The target is a putative Se/S carrier protein-like domain-containing protein from the Terrabacteria group.

Target sequence: MPLRKKPACVIAFSSTSAAMAAEACFQERGLPGRIIPLPREISEGCGLSWKADPKDEEALTKALDDAGIAYDRTYLVTI

Starting nanobody, numbered sequentially: QVQLQESGGGLVQAGGSLRLSCAASGSIFNLEMFGWYRQAPGKQRELVAAIMYDGSTGYANSVKGRFTISRDNAANTVYLQMNSLKPEDTAVYYCNVWVEESYYSLDQYWGQGTQVTVSS

Modelled complex:
């Protein structure tokens, strides 16, 4: 039985290197979320993305900015 | 629905090589992404290599240039070639797969893990 879909924040990256550096950054800072394959409805970005609760978007993007890790943009998707 | 079995771990001296294998079985359609994760004692599980549906790959900085992920679609098997191994690579290595279910639902499945120990 499939799980009920929910709105999620998905961060798209321009490269897999950036996405995997982001995971390391978030884990070191205790920030929520996980790597997922880039959802098919997102047409731009590399094949790796970060999925998190929408309420956490600002903390995640601030951490990326502070660490100098480039990301493409964030999306609100129901997945 | 999907079972993953890792193999190829063991004890190796620093500078050595190992090749890990992960065979997928069960309901193995719509495989979106394979990944190799590792977990050292007292640390969080980290993604070290991924191979996407389109064949593109990604690597953690700590293993880039030393590890290579590949897959054999006919055998539903993914590999991790690990060269120039360091004691810091000591961990349990887990195979992982993302599967697209109906309605864009993504499910994740894990293997039981294989120990890699790199001695100095």
């Amino acid at each position: 039985m499939p799980l009920r879909k929910k709105p999620a924040c998905v961060i798209a990256f321009s490269s897999t290197s950036a996405a995997m550096a982001a995971e390391a950054c978030f884990q070191e800072r205790g920030l929520p979320g996980r790597i997922i394959p880039l959802p098919r409805e997102i047409s731009e970005g590399c094949g790796l993305s970060w999925k998190a609760d929408p309420k956490d978007e600002e903390a995640l993007t601030k951490a990326l900015d502070d660490a100098g890790i480039a990301y493409d943009r964030t999306y609100l998707v129901t997945i | 629905q999907v079972q993953l079995q890792e193999s190829g771990g063991g004890l190796v001296q620093a500078g050595g090589s190992l090749r890990l294998s992960c065979a997928a079985s069960g309901s193995i359609f719509n495989l979106e992404m394979f990944g190799w994760y590792r977990q050292a004692p007292g640390k969080q599980r980290e993604l070290v290599a991924a191979i996407m549906y389109d064949g593109s790959t990604g690597y953690a900085n700590s293993v880039k240039g030393r590890f290579t992920i590949s897959r054999d679609n006919a055998a539903n098997t993914v590999y991790l070639q690990m060269n120039s191994l360091k004691p810091e690579d000591t961990a349990v290595y887990y195979c992982n797969v993302w599967v697209e279910e109906s309605y864009y639902s993504l499910d994740q499945y894990w293997g039981q893990g294989t120990q890699v120990t790199v001695s100095s």

All structures and binding effects here are computed predictions, not experimental results.

## Design 1: S56K, E100Y

Q: In CDR2, S56 has no steady contact, while CDR3's E100 forms a salt bridge with target R40. What do S56K and E100Y do?

A: The design ranks higher and becomes the running best. Y100 packs against R40 and hydrogen-bonds to its backbone, and the binder's Y103 also bonds to R40. K56 finds no partner, so tyrosine is the likelier contributor.

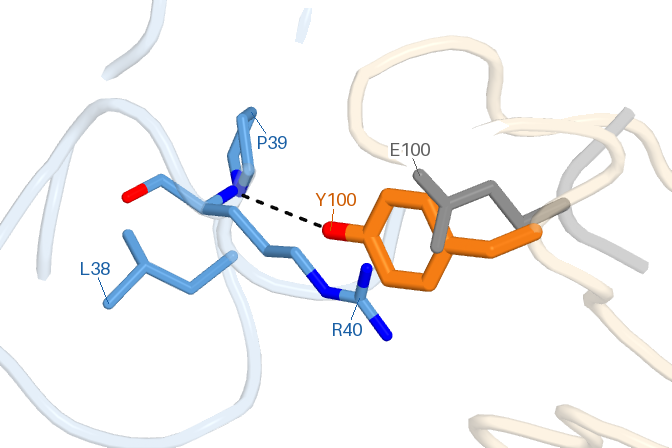
E100Y near target L38, P39 and R40, with the old side chain gray, the new one orange and the target blue. Dashes in these pictures mark polar contacts in a single prediction; the discussion ignores those that don't recur across predictions.

## Design 2: Y100F, L106I

Q: Y100 holds target R40, and CDR3's L106 rests on target P37. How do Y100F and L106I fare?

A: They are predicted to destabilize the complex strongly. Both touch target P37 and P39, but F100, though still against R40, has no hydroxyl for the backbone bond. The binder's Y103 loses its R40 bond too, so extra packing may not repay the lost polar contacts.

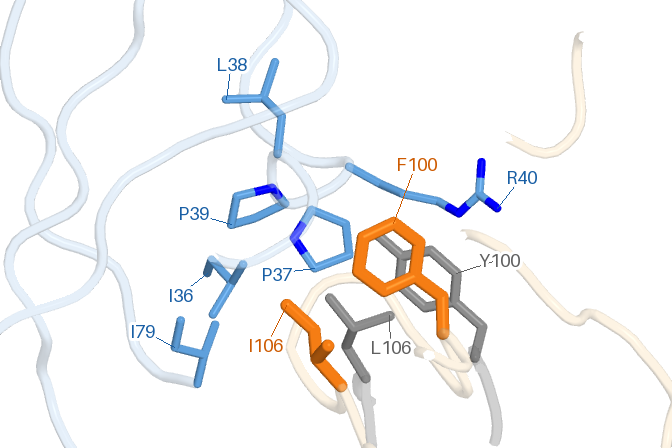
Y100F and L106I near target P37, P39 and R40.

## Design 3: Y100K, D107Q

Q: What if Y100K replaces the ring on target R40, while D107Q alters a CDR3 residue with no steady contact?

A: This ranks lower. Neither new residue engages the target, and lysine's positive charge probably sits poorly beside arginine.

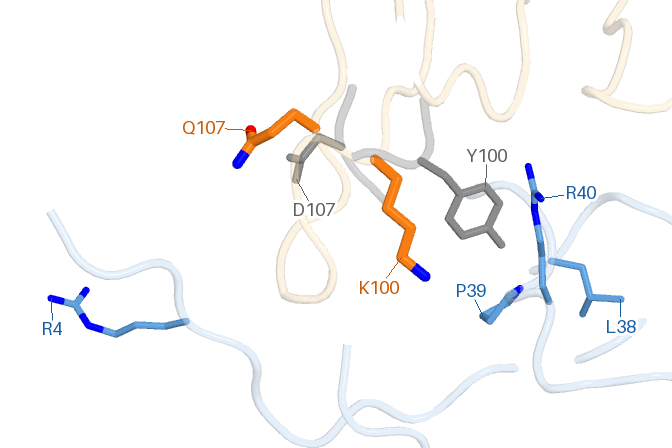
Y100K and D107Q with target R4, P39 and R40.

## Design 4: Y100P, Y103M

Q: CDR3's Y100 and Y103 both pack on and bond to target R40. What follows from Y100P and Y103M?

A: The design ranks far lower. Neither replacement keeps a steady contact, and the binder shifts, suggesting that the tyrosines help hold it in position.

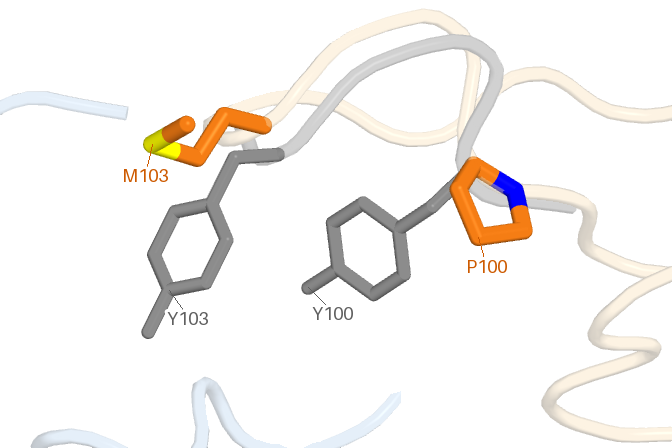
Y100P and Y103M, with the old binder overlaid on the new pose and no target residue near enough to draw.

## Design 5: M33Y, W98M

Q: CDR1's M33 lies against target P37 and L48, and CDR3's W98 covers target R34, I36 and P37. What about M33Y with W98M?

A: Strong destabilization is predicted. Y33 keeps the same partners, but M98 loses R34, the binder moves, and its Y100 loses the bond to target R40. Relocating aromatic bulk may spoil the fit on this hydrophobic strand.

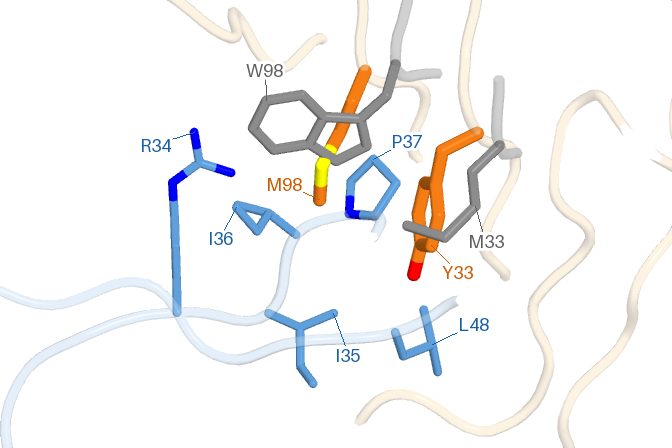
M33Y and W98M near target R34, I36, P37 and L48.

## Design 6: M33L, Y100E

Q: With M33 on target P37 and L48, and Y100 on target R40, how do M33L and Y100E compare?

A: They rank much lower. L33 keeps both partners and E100 restores the salt bridge, but the binder's Y103 lets go of R40. As in design 1, tyrosine seems to suit this site better than glutamate, though leucine may share the cost.

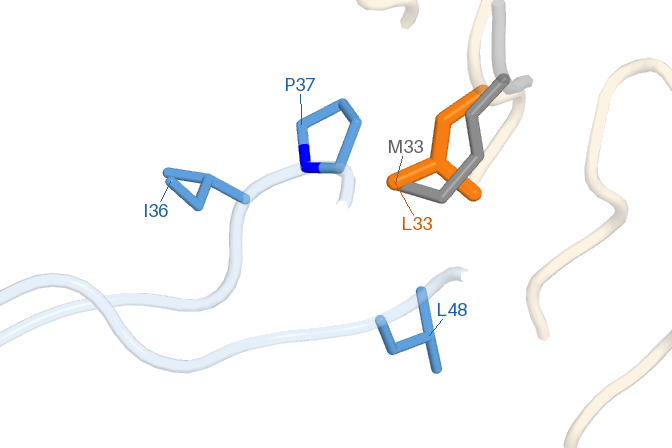
M33L near target I36, P37 and L48.

## Design 7: G58S, Y100W, Y103I

Q: CDR2's G58 grazes T16 and M20 on a target helix, while Y100 and Y103 hold target R40. What do G58S, Y100W and Y103I bring?

A: Together they rank far lower. S58 hydrogen-bonds to T16, but W100 only packs on R40 and I103 has no steady contact. Losses in CDR3 plausibly outweigh the new bond.

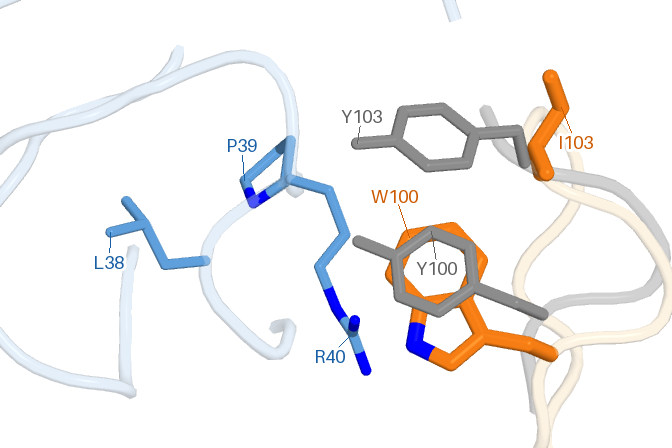
Y100W and Y103I with target L38, P39 and R40.

## Design 8: W98Y, Y100L

Q: W98 spans target R34, I36 and P37, and Y100 grips target R40. Where do W98Y and Y100L land?

A: The pair is predicted to destabilize the complex. Y98 loses R34 but bonds to the backbone of target I35. L100 scarcely reaches R40, which may be the greater cost.

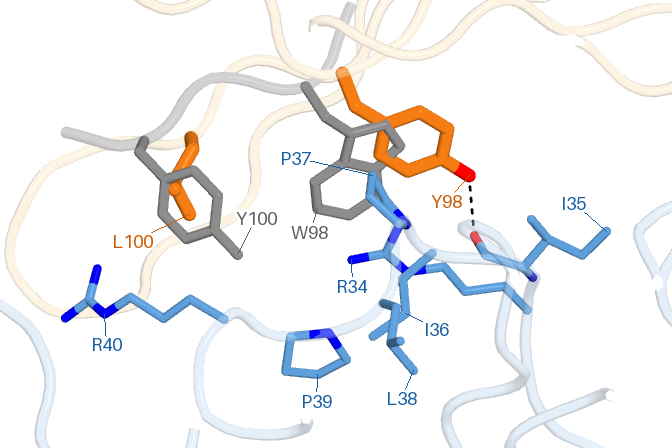
W98Y and Y100L along target R34 to R40.

## Design 9: M52F, E101R, Y104F

Q: CDR2's M52 touches target L48. In CDR3, E101 has no steady partner and Y104 packs on target R40 and E41. What do M52F, E101R and Y104F do?

A: The design ranks higher and takes over as the running best. F52 reaches target T16 and G47 as well as L48, while R101 stays free and F104 keeps the same partners. The ring at 52 probably fills space better, although its effect is not isolated.

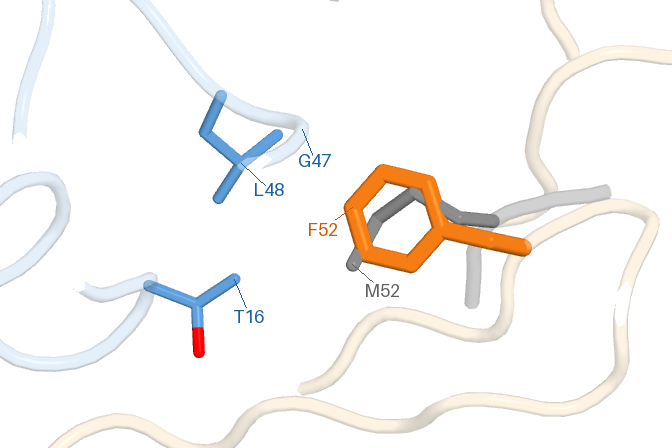
M52F near target T16, G47 and L48.

## Design 10: F52M, Y103I

Q: F52 spans target T16, G47 and L48, and Y103 holds target R40. How do F52M and Y103I fare?

A: They are predicted to destabilize the complex considerably. M52 touches only target C46 and G47, and I103 has no steady contact. Losing both rings likely loosens two separate parts of the interface.

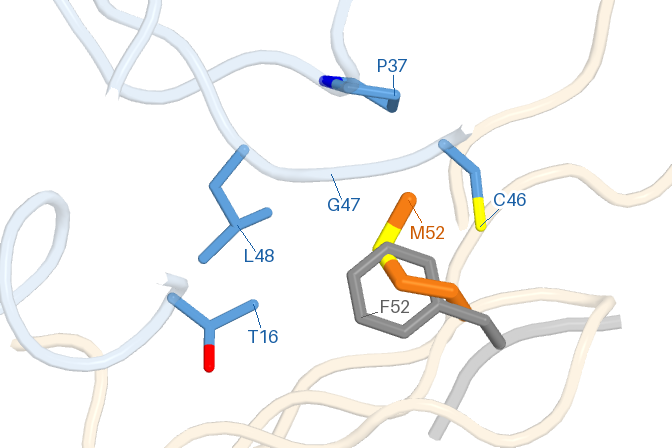
F52M near target T16, C46, G47 and L48.

## Design 11: G58S, Q108R

Q: G58 brushes target T16 and M20, and CDR3's Q108 brushes target R34. What comes of G58S and Q108R?

A: The result ranks far lower. S58 again bonds to T16, but R108 brings positive charge close to R34, a likely repulsion. The binder's A60 also loses M20, so crowding at the helix may contribute.

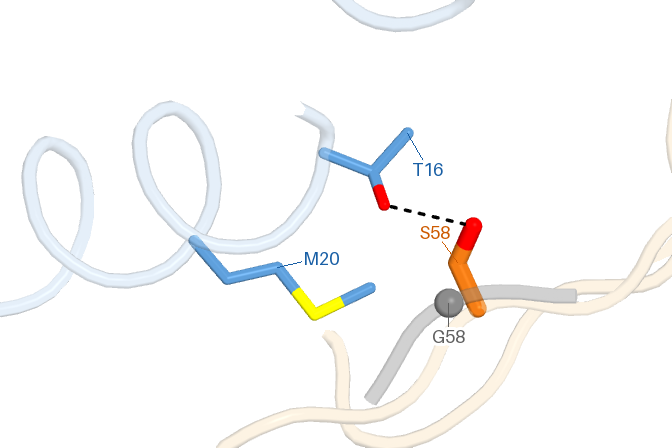
G58S near target T16 and M20.

## Design 12: E32K, Y100F, Y103V

Q: CDR1's E32 rests on target P37, with Y100 and Y103 on target R40. What about E32K, Y100F and Y103V?

A: This combination ranks lower. K32 adds bonds to the backbone of target L38 and G45, but F100 only packs on R40 and V103 barely reaches it. The missing tyrosines probably cost more than lysine adds.

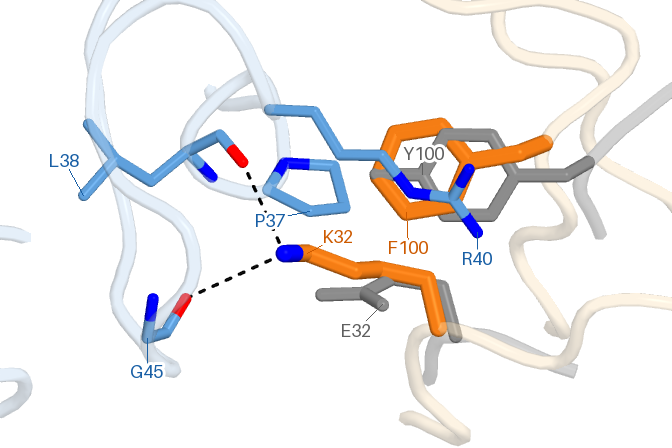
E32K and Y100F near target P37, L38, R40 and G45.

## Design 13: F52M, G58A

Q: F52 covers target T16, G47 and L48, while G58 skims target T16 and M20. What do F52M and G58A do?

A: The predicted effect is destabilizing. A58 packs on T16 and M20, but M52 keeps only G47, and the binder's A60 loses M20. An added methyl apparently cannot make up for the ring.

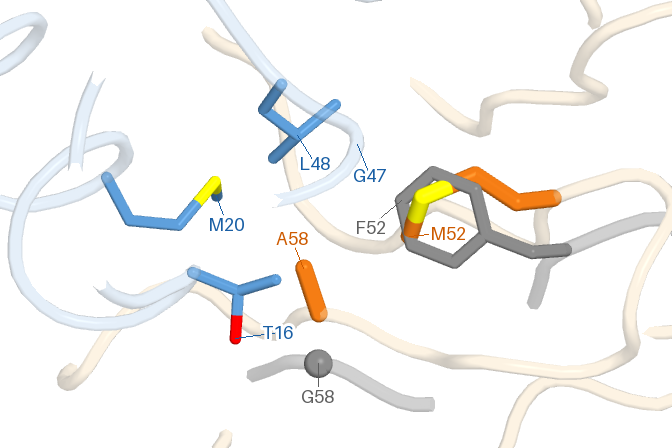
F52M and G58A near target T16, M20, G47 and L48.

## Design 14: R101W, L106E

Q: R101 has no steady contact, and L106 sits on target P37. How do R101W and L106E rank?

A: Far lower. W101 finds no partner, while E106 forms salt bridges with target R34 and K51. It leaves P37, however, and the binder's Y103 loses its bond to target R40. Exposed salt bridges may be a poor trade for hydrophobic packing.

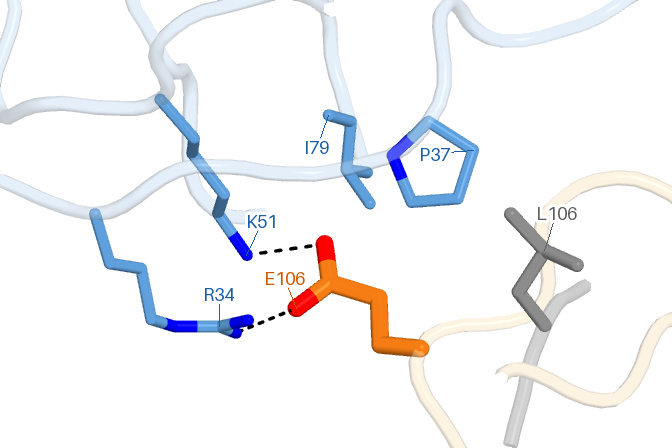
L106E near target R34, P37, K51 and I79.

## Design 15: W98P, Y103D

Q: W98 lies across target I36 and P37, and Y103 holds target R40. What follows from W98P and Y103D?

A: The design ranks lower. P98 touches only P37, and D103 trades R40 for a bond from its own backbone to target K5. The smaller side chains likely bury less surface.

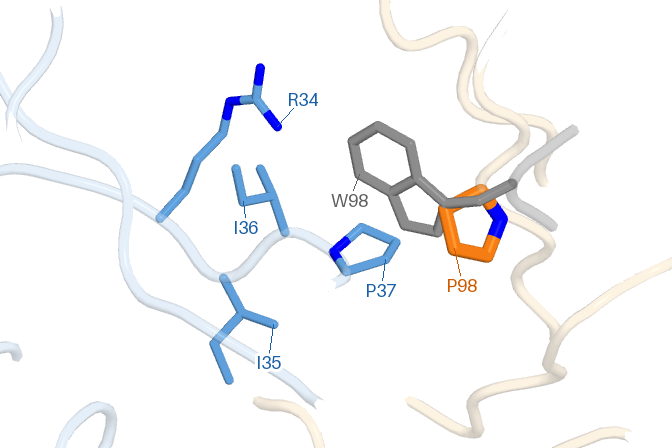
W98P near target R34, I35, I36 and P37.

## Design 16: E32V, L106Y

Q: E32 and L106 both rest on target P37. What do E32V and L106Y do?

A: They are predicted to stabilize the complex, and this becomes the running best. V32 keeps P37, while Y106 packs on target P39 and hydrogen-bonds to target E41 and the R40 backbone. The binder's Y100 also bonds to E41, and its Y103 moves from R40 to target K5 and E41. Valine plausibly suits the nonpolar proline and tyrosine the polar loop, but their shares cannot be separated.

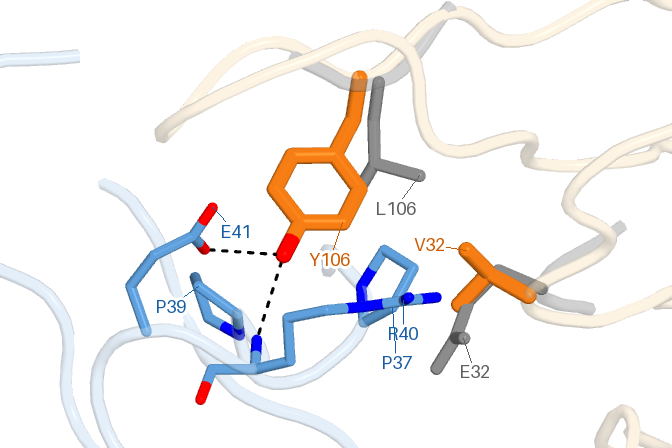
E32V and L106Y near target P37, P39, R40 and E41.

## What the predictions favor

Design 16 is the overall best and ranks far higher than the start, with a confidently predicted interface. It carries E32V, M52F, S56K, E100Y, E101R, Y104F and L106Y.

Final sequence: QVQLQESGGGLVQAGGSLRLSCAASGSIFNLVMFGWYRQAPGKQRELVAAIFYDGKTGYANSVKGRFTISRDNAANTVYLQMNSLKPEDTAVYYCNVWVYRSYFSYDQYWGQGTQVTVSS

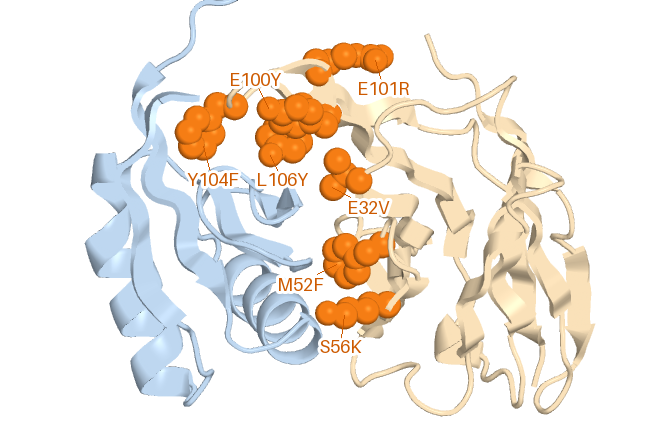
The final complex, with the target pale blue, the binder pale orange and changed side chains as orange spheres.

At the target's P39 to E41 loop, the predictions favor aromatic rings that can also hydrogen-bond: tyrosines at binder positions 100, 103 and 106. Every design replacing Y100 or Y103 ranks lower, though always with other changes present. Alongside them, the binder's F104 packs on this loop and on target V77 and I79.

The target's I36, P37 and L48 suit hydrophobic partners, here V32, M33 and W98, with F52 bridging from target L48 to T16. The binder's unchanged framework residues Q44, R45, L47, A60 and K64 line the target helix from S17 to Q27.

The predictions argue against shrinking W98 or F52, enlarging G58, or placing positive charge at binder positions 100 and 108, near target arginines. They also give little reason to trade packing for salt bridges: designs with glutamate at 100 or 106 form them and still rank lower.